# A nanobody against a bacterial four helix bundle protein

Our target is a bacterial four helix bundle protein: MTPQELRARTKRFAIDIVKIARSVPREWYVRVIGGQLLRAGTAVAANYRVCCRARSDREFCAKMGVVVEESDESQLWLELLAVAHSRMNTSEYRRVMKEAAELTAIFTASHSTAKANLQRRARERVRKRSQNAQGSSS

The starting nanobody, numbered sequentially along its chain: QVQLQESGGGLVQAGGSLRLSCAASGNTDIIDAIGWYRQAPGKEREFVAGILRRGAFYADSVKGRFTISRDNAKNTVYLQMNSLKPEDTAVYYCAAIAFLEDVEYWGQGTQVTVSS

Co-folded model of the target and the binder:
């Protein structure tokens, strides 16, 4: 999946989250949960766009961590929403819940890869310095 | 089964303060949220303040004047009402909400009257 395709997918996810948050009933605790869902779910798309503009691997890794946190948090709020308001468990809700889980898995994998790449590059810099020091001392 | 008992209502002059208490008893472990509501004569019951496991939430009309807090050892939720106005006059109810059981438990209410 290309970054462009994933940007579009996260935007669609954010739109679906907005629609769900707008449809919640008036009960204060459901509205509170809906508001939390709205913040976390839209932040997935917003922070992924920031990842796409990262200027370094370190910046990308840090921002991807935020995307993982927001997508996982979105799952929590969706689960709590269906518990607090049982009539929310519609086919549209279940589709969005499945999408939240899939995005979390995608971003978790991307974040793990980004961390591994940073560690590899750090080890390579240490190895090159050791080689240069040995060559210089000759 | 959860029972709620409100206390602390009364007559107070505008600008004054009252603290309401909502004591919960019975199977309180199932409670996910506790809220305060009020109903003025001829009006619908409206949300005032609520507390979830994390955090307190307020209606716009009471923000900055009312504070909700919880004492878990006493299974009691408090509503501290400061800078009271005549429009705060109402019967105040506490309600405990159990999400999984899809039930609400209500107290009988306590009258708050704010004179000008």
């Amino acid at each position: 999946m290309t970054p462009q395709e994933l940007r579009a997918r996260t935007k669609r996810f954010a739109i679906d989250i907005v629609k769900i948050a707008r449809s919640v009933p008036r009960e204060w605790y459901v509205r509170v949960i809906g508001g939390q869902l709205l913040r976390a779910g839209t932040a997935v798309a917003a922070n992924y766009r920031v990842c796409c503009r990262a200027r370094s691997d370190r910046e990308f890794c840090a921002k991807m961590g935020v995307v993982v946190e927001e997508s996982d948090e979105s799952q929590l709020w969706l689960e709590l929403l269906a518990v607090a308001h049982s009539r929310m468990n519609t086919s549209e809700y279940r589709r969005v819940m499945k999408e939240a889980a899939e995005l979390t898995a995608i971003f978790t994998a991307s974040h793990s890869t980004a961390k591994a790449n940073l560690q590899r590059r750090a080890r390579e810099r240490v190895r090159k310095r050791s080689q240069n020091a040995q060559g210089s001392s000759s | 089964q959860v029972q709620l008992q409100e206390s602390g209502g009364g007559l107070v002059q505008a600008g004054g303060s009252l603290r309401l208490s909502c004591a919960a008893s019975g199977n309180t472990d199932i409670i996910d949220a506790i809220g305060w509501y009020r109903q003025a004569p001829g009006k619908e019951r409206e949300f005032v303040a609520g507390i979830l496991r994390r955090g307190a939430f307020y209606a716009d009309s009471v923000k900055g004047r009312f504070t909700i807090s919880r004492d878990n050892a006493k299974n009691t939720v408090y509503l501290q009402m400061n800078s009271l106005k005549p429009e705060d006059t109402a019967v105040y109810y506490c309600a405990a909400i159990a999400f999984l059981e899809d039930v609400e438990y209500w107290g009988q209410g306590t009258q708050v009257t704010v004179s000008s």

The structures and binding effects we discuss may be plausible, but all are computed predictions, not measurements.

## Around the target's W28 and Y29

We begin with F57I, in the nanobody's CDR2, and predicted binding is essentially unchanged. Isoleucine rests against the target's W28 and V32 just as phenylalanine does, so an aromatic ring seems dispensable here. Nearby, binder L52 reaches target I33, while binder Y37 stops packing on W28. The starting design remains our reference, the design each mutant is built from and compared with.

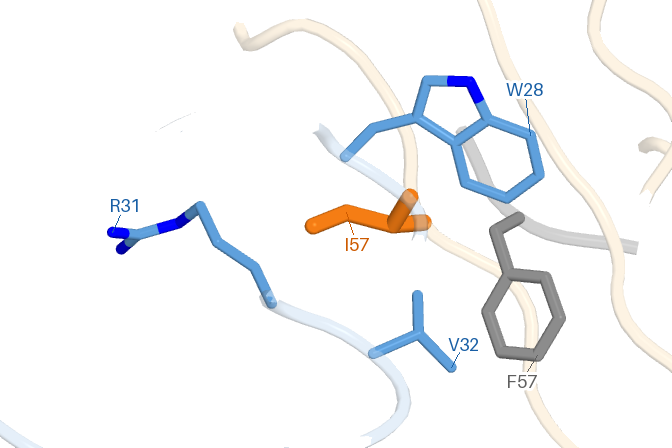
F57I beside target W28, R31 and V32, with the old side chain in gray, the new one in orange and the target's residues in blue. In every panel, a dashed line is a polar contact in that particular model; only those that persist from model to model count as bonds in the text.

Next comes F99Y, in CDR3, which reduces predicted binding. In the reference, F99 lies against the target's Y29, I33, V83 and A84, a largely nonpolar patch. The mutant cannot be placed reliably on the target. Tyrosine adds only a hydroxyl, so we might infer that this patch has no room or partner for a polar tip.

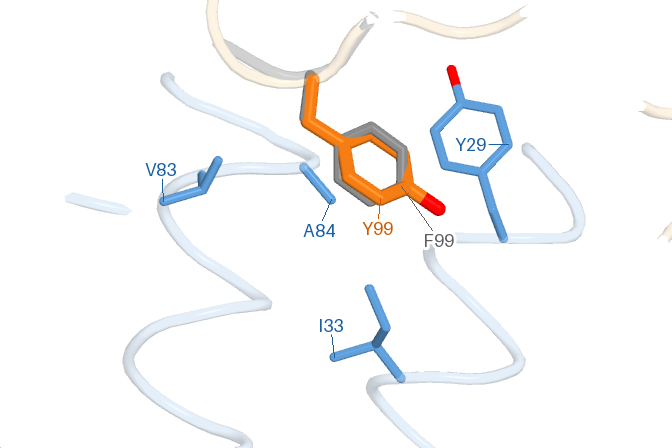
F99Y laid onto the reference pose, with target Y29, I33, V83 and A84.

With G50V, in CDR2, predicted binding is also reduced. The glycine only grazes target W28, and with valine no convincing binding arrangement emerges. Perhaps the absence of a side chain is what leaves room for the tryptophan.

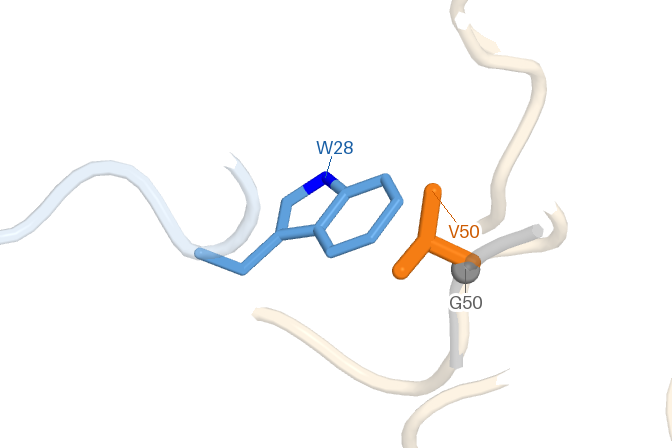
G50V laid onto the reference pose, next to target W28.

The mutant A33L/L52R/I97S/D102Y reduces predicted binding. In the reference, binder A33 and L52 sit against target W28, binder I97 meets target Y29, and D102 has no lasting contact. The mutant's position is uncertain. Extra bulk, a charge and a smaller polar group could each disturb this aromatic surface, but we cannot separate them.

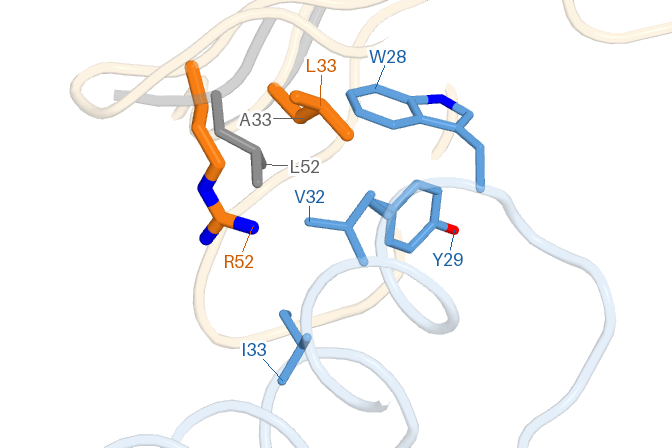
L52R and A33L laid onto the reference pose, with target W28, Y29, V32 and I33.

For I34M/G35D/L52V/L100F, predicted binding is reduced. Binder I34 and G35, in CDR1, ordinarily skim target W28, while L52 presses on it and L100 meets target V83. Again there is no dependable model of the complex. An aspartate crowded beside tryptophan is one possible cause, though no single change can be blamed. We still have our original reference.

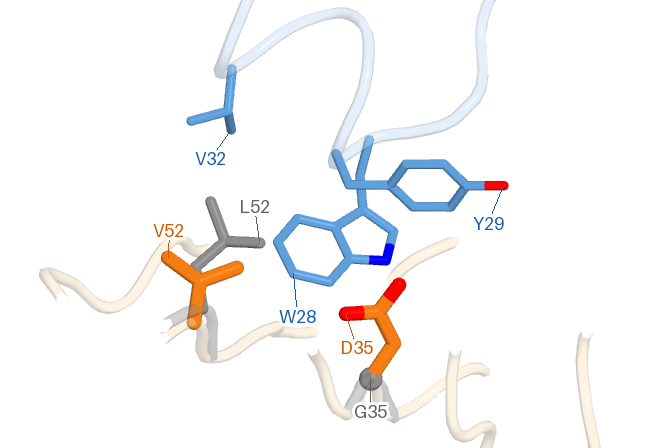
L52V and G35D laid onto the reference pose, with target W28, Y29 and V32.

## CDR2 and the contact at target V83

Now take I34T/A56T/F57G/L100H: predicted binding is greatly improved. Glycine at binder position 57 gives up the ring's packing on target W28 and V32, and both it and T56 merely brush V32. T34 stays marginal to W28, and H100 keeps the contact with target V83.

The new interactions come from a residue that has not changed. Binder R54 now forms a salt bridge with target E73 and lies against target W77. Losing the bulky ring may let CDR2 settle differently, but the credit belongs to the set. This mutant becomes the reference.

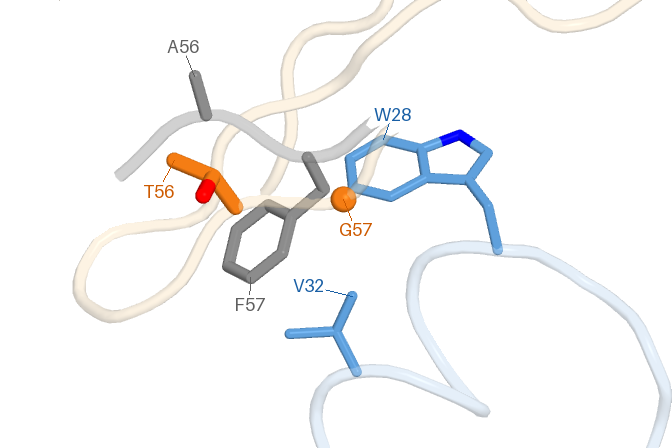
F57G and A56T beside target W28 and V32.

H100E leaves predicted binding about the same. Histidine rests on target V83, whereas glutamate hardly reaches it. Since a charge and a looser contact cost so little, this CDR3 position probably lies at a forgiving edge of the interface. We keep histidine.

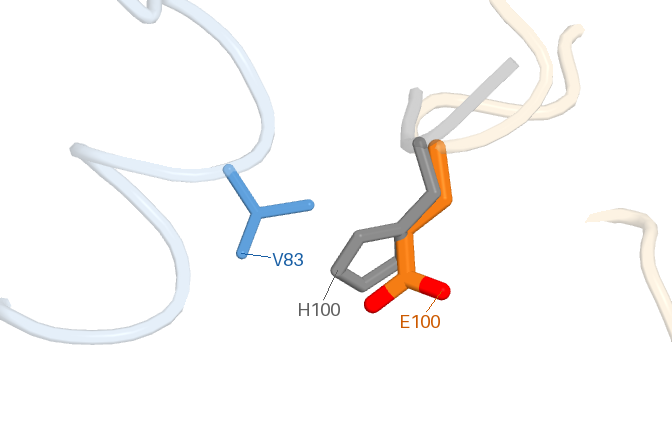
H100E next to target V83.

Predicted binding is improved by L52V, now made alone. In the current reference, leucine packs only against target V32. Valine nestles among the target's W28, Y29, V32 and I33, and binder R53 takes over from R54 against target W77. The shorter, branched side chain plausibly lets the loop sit closer.

We saw this same change in a mutant with reduced predicted binding, but with different companions and on a different background. A group's result need not apply to each member. V52 joins the reference.

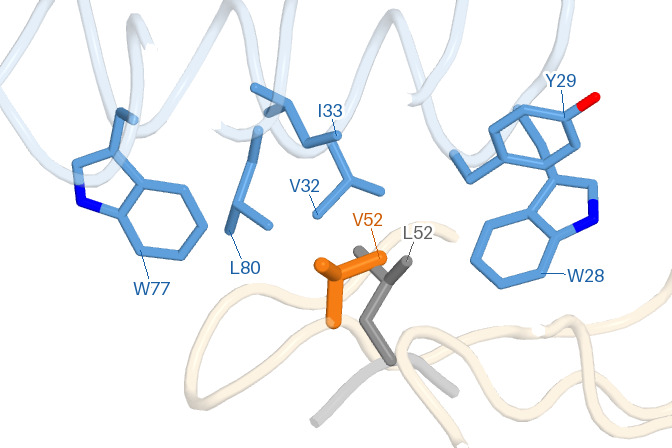
L52V among target W28, Y29, V32, I33, W77 and L80.

I51T/R54F/G55Y/I97V brings a large reduction in predicted binding. Phenylalanine at binder position 54 loses the salt bridge to target E73 and finds no steady replacement. Y55 does pack on target Q36 and W77, which glycine only skimmed, and binder A33 gains target Y29. V97 retains Y29, and T51 remains peripheral to target W28. The added packing apparently cannot make up for what is lost, and the salt bridge is a reasonable suspect.

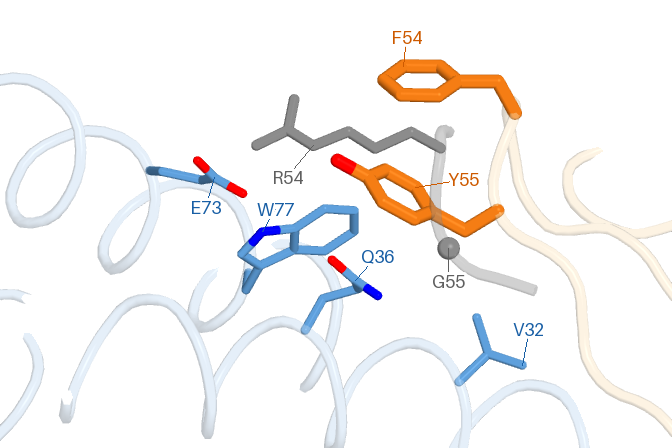
G55Y and R54F with target V32, Q36, E73 and W77.

## The base of CDR2 and its neighbors

We return to binder position 50 with G50N, and predicted binding is sharply reduced. Where glycine lightly touches target W28, asparagine leaves the complex without a trustworthy arrangement. Both a nonpolar and a polar replacement have now fared poorly, which points to space or backbone shape more than polarity.

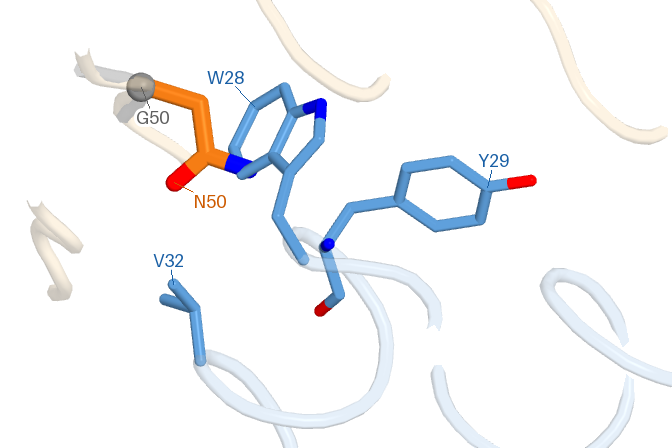
G50N laid onto the reference pose, with target W28, Y29 and V32.

With T34R/G50D/R53P/T56S, predicted binding is greatly reduced. In the reference, binder R53 lies along target L76 and W77, T34 and G50 graze target W28, and T56 grazes target V32. The mutant cannot be positioned with confidence. Proline removes arginine's long side chain and constrains the loop, although the loss of G50 could be explanation enough.

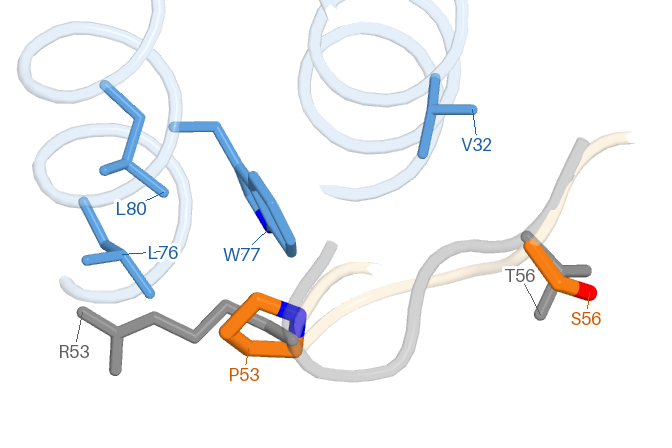
R53P and T56S laid onto the reference pose, with target V32, L76, W77 and L80.

T34L/V52W/R54Q/H100N strongly reduces predicted binding. It alters the binder's light touch on target W28 at position 34 and its contact with target V83 at 100, puts tryptophan in valine's snug site, and removes the charge that pairs with target E73. No reliable complex results. Crowding at 52 and the missing charge are both plausible causes.

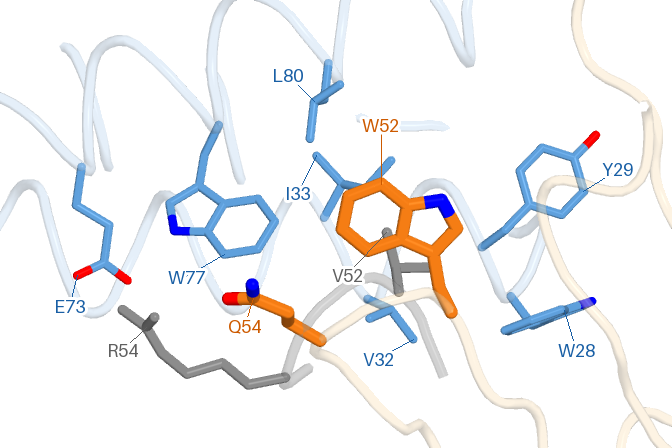
V52W and R54Q with target W28, Y29, V32, I33, E73, W77 and L80.

The single change I51W reduces predicted binding by a wide margin. Either side chain makes only glancing contact with target W28, and binder I97 even gains packing there, so the contacts do not explain the result. This position commonly faces into a nanobody's core, where tryptophan might distort the support for CDR2.

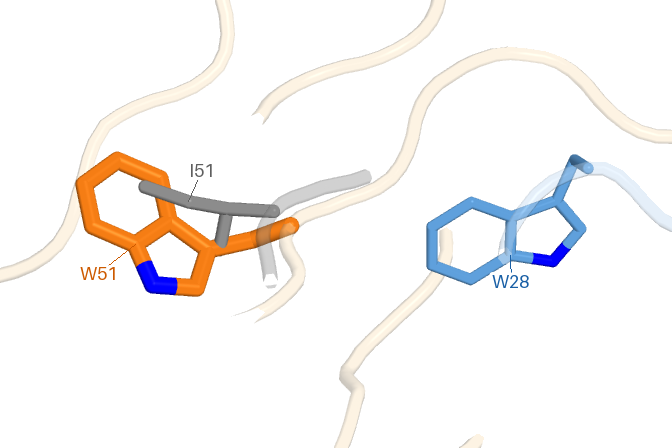
I51W near target W28.

## CDR2 and CDR3 together

For G55D/G57D/I97V/F99Y, predicted binding is much reduced. The binder's two glycines normally skim target V32, with G55 also near target Q36 and W77, while I97 and F99 share target Y29. The mutant's placement is unresolved. Aspartates may suit this mostly uncharged surface poorly, but F99Y has already reduced predicted binding alone, so their part is unclear.

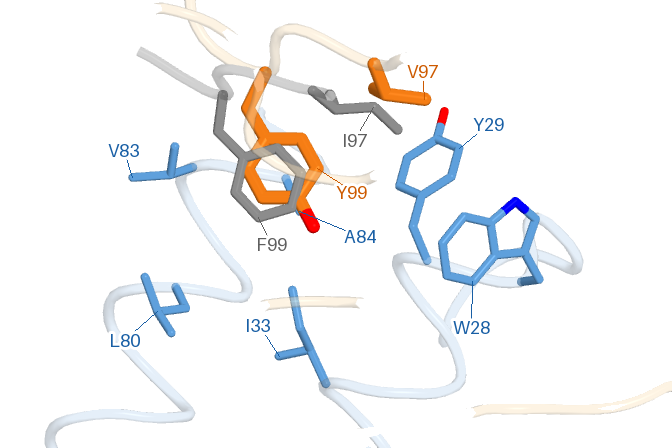
F99Y and I97V with target W28, Y29, I33, L80, V83 and A84.

Then we have D29S/G55A/G57F/H100E, and predicted binding is reduced. The restored F57 packs on target W28 and V32 again, A55 meets target Q36, and E100 contacts target V83. Binder position 29 has no steady contact either way. Meanwhile, the salt bridge from binder R54 to target E73 disappears. This fits the idea that small residues at 55 and 57 help the arginine reach its partner, without isolating either one.

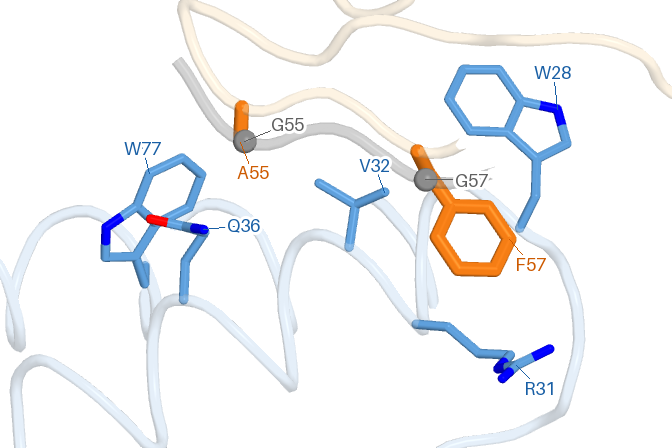
G55A and G57F with target W28, R31, V32, Q36 and W77.

F99K greatly reduces predicted binding. Phenylalanine covers the target's Y29, I33, V83 and A84, and with lysine there is no credible placement. A flexible, charged side chain is probably a poor match for that nonpolar patch, consistent with what we saw for tyrosine.

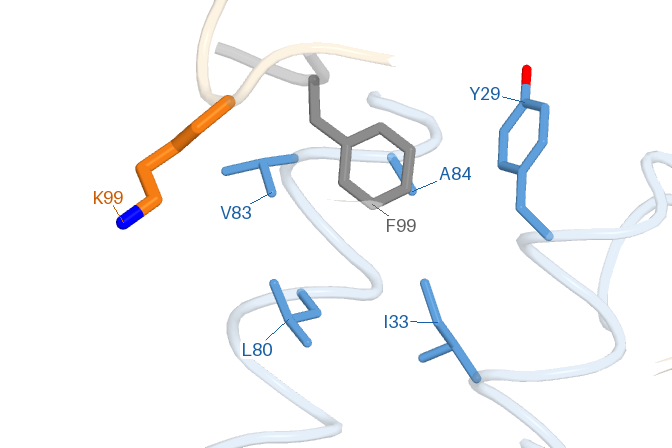
F99K laid onto the reference pose, with target Y29, I33, L80, V83 and A84.

## The interface as a whole

The best design overall carries I34T/L52V/A56T/F57G/L100H. Its predicted binding is greatly improved over the start, and its modelled interface is moderately confident.

Here is its sequence: QVQLQESGGGLVQAGGSLRLSCAASGNTDIIDATGWYRQAPGKEREFVAGIVRRGTGYADSVKGRFTISRDNAKNTVYLQMNSLKPEDTAVYYCAAIAFHEDVEYWGQGTQVTVSS

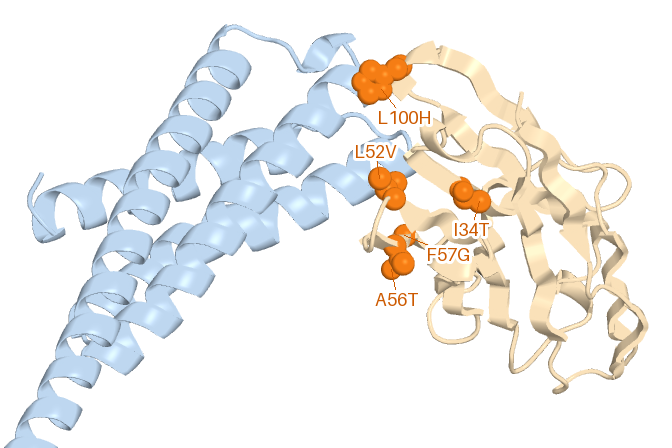
The whole final complex, with the target in pale blue, the binder in pale orange and the side chains that differ from the start as orange spheres.

So what does this target want? The predictions favor a close, mostly nonpolar fit around its helical W28 and Y29. Binder A33 and framework F47 pack on W28, framework Y37 hydrogen-bonds to it, and I97 meets Y29. They favor a compact valine at binder position 52, against target W28, Y29, V32 and I33, and phenylalanine at 99, against target Y29, I33, V83 and A84.

On the neighboring helix, the favored design lays binder R53 along target L76 and W77 and pairs R54 with target E73. Glycines at 55 and 57 accompany that arrangement, though the evidence comes from combined changes. Position 100 appears more tolerant.

The predictions argue against a side chain at binder position 50, tryptophan at 51 and a polar or charged group at 99. They also disfavor extra CDR2 packing that comes at the expense of the salt bridge.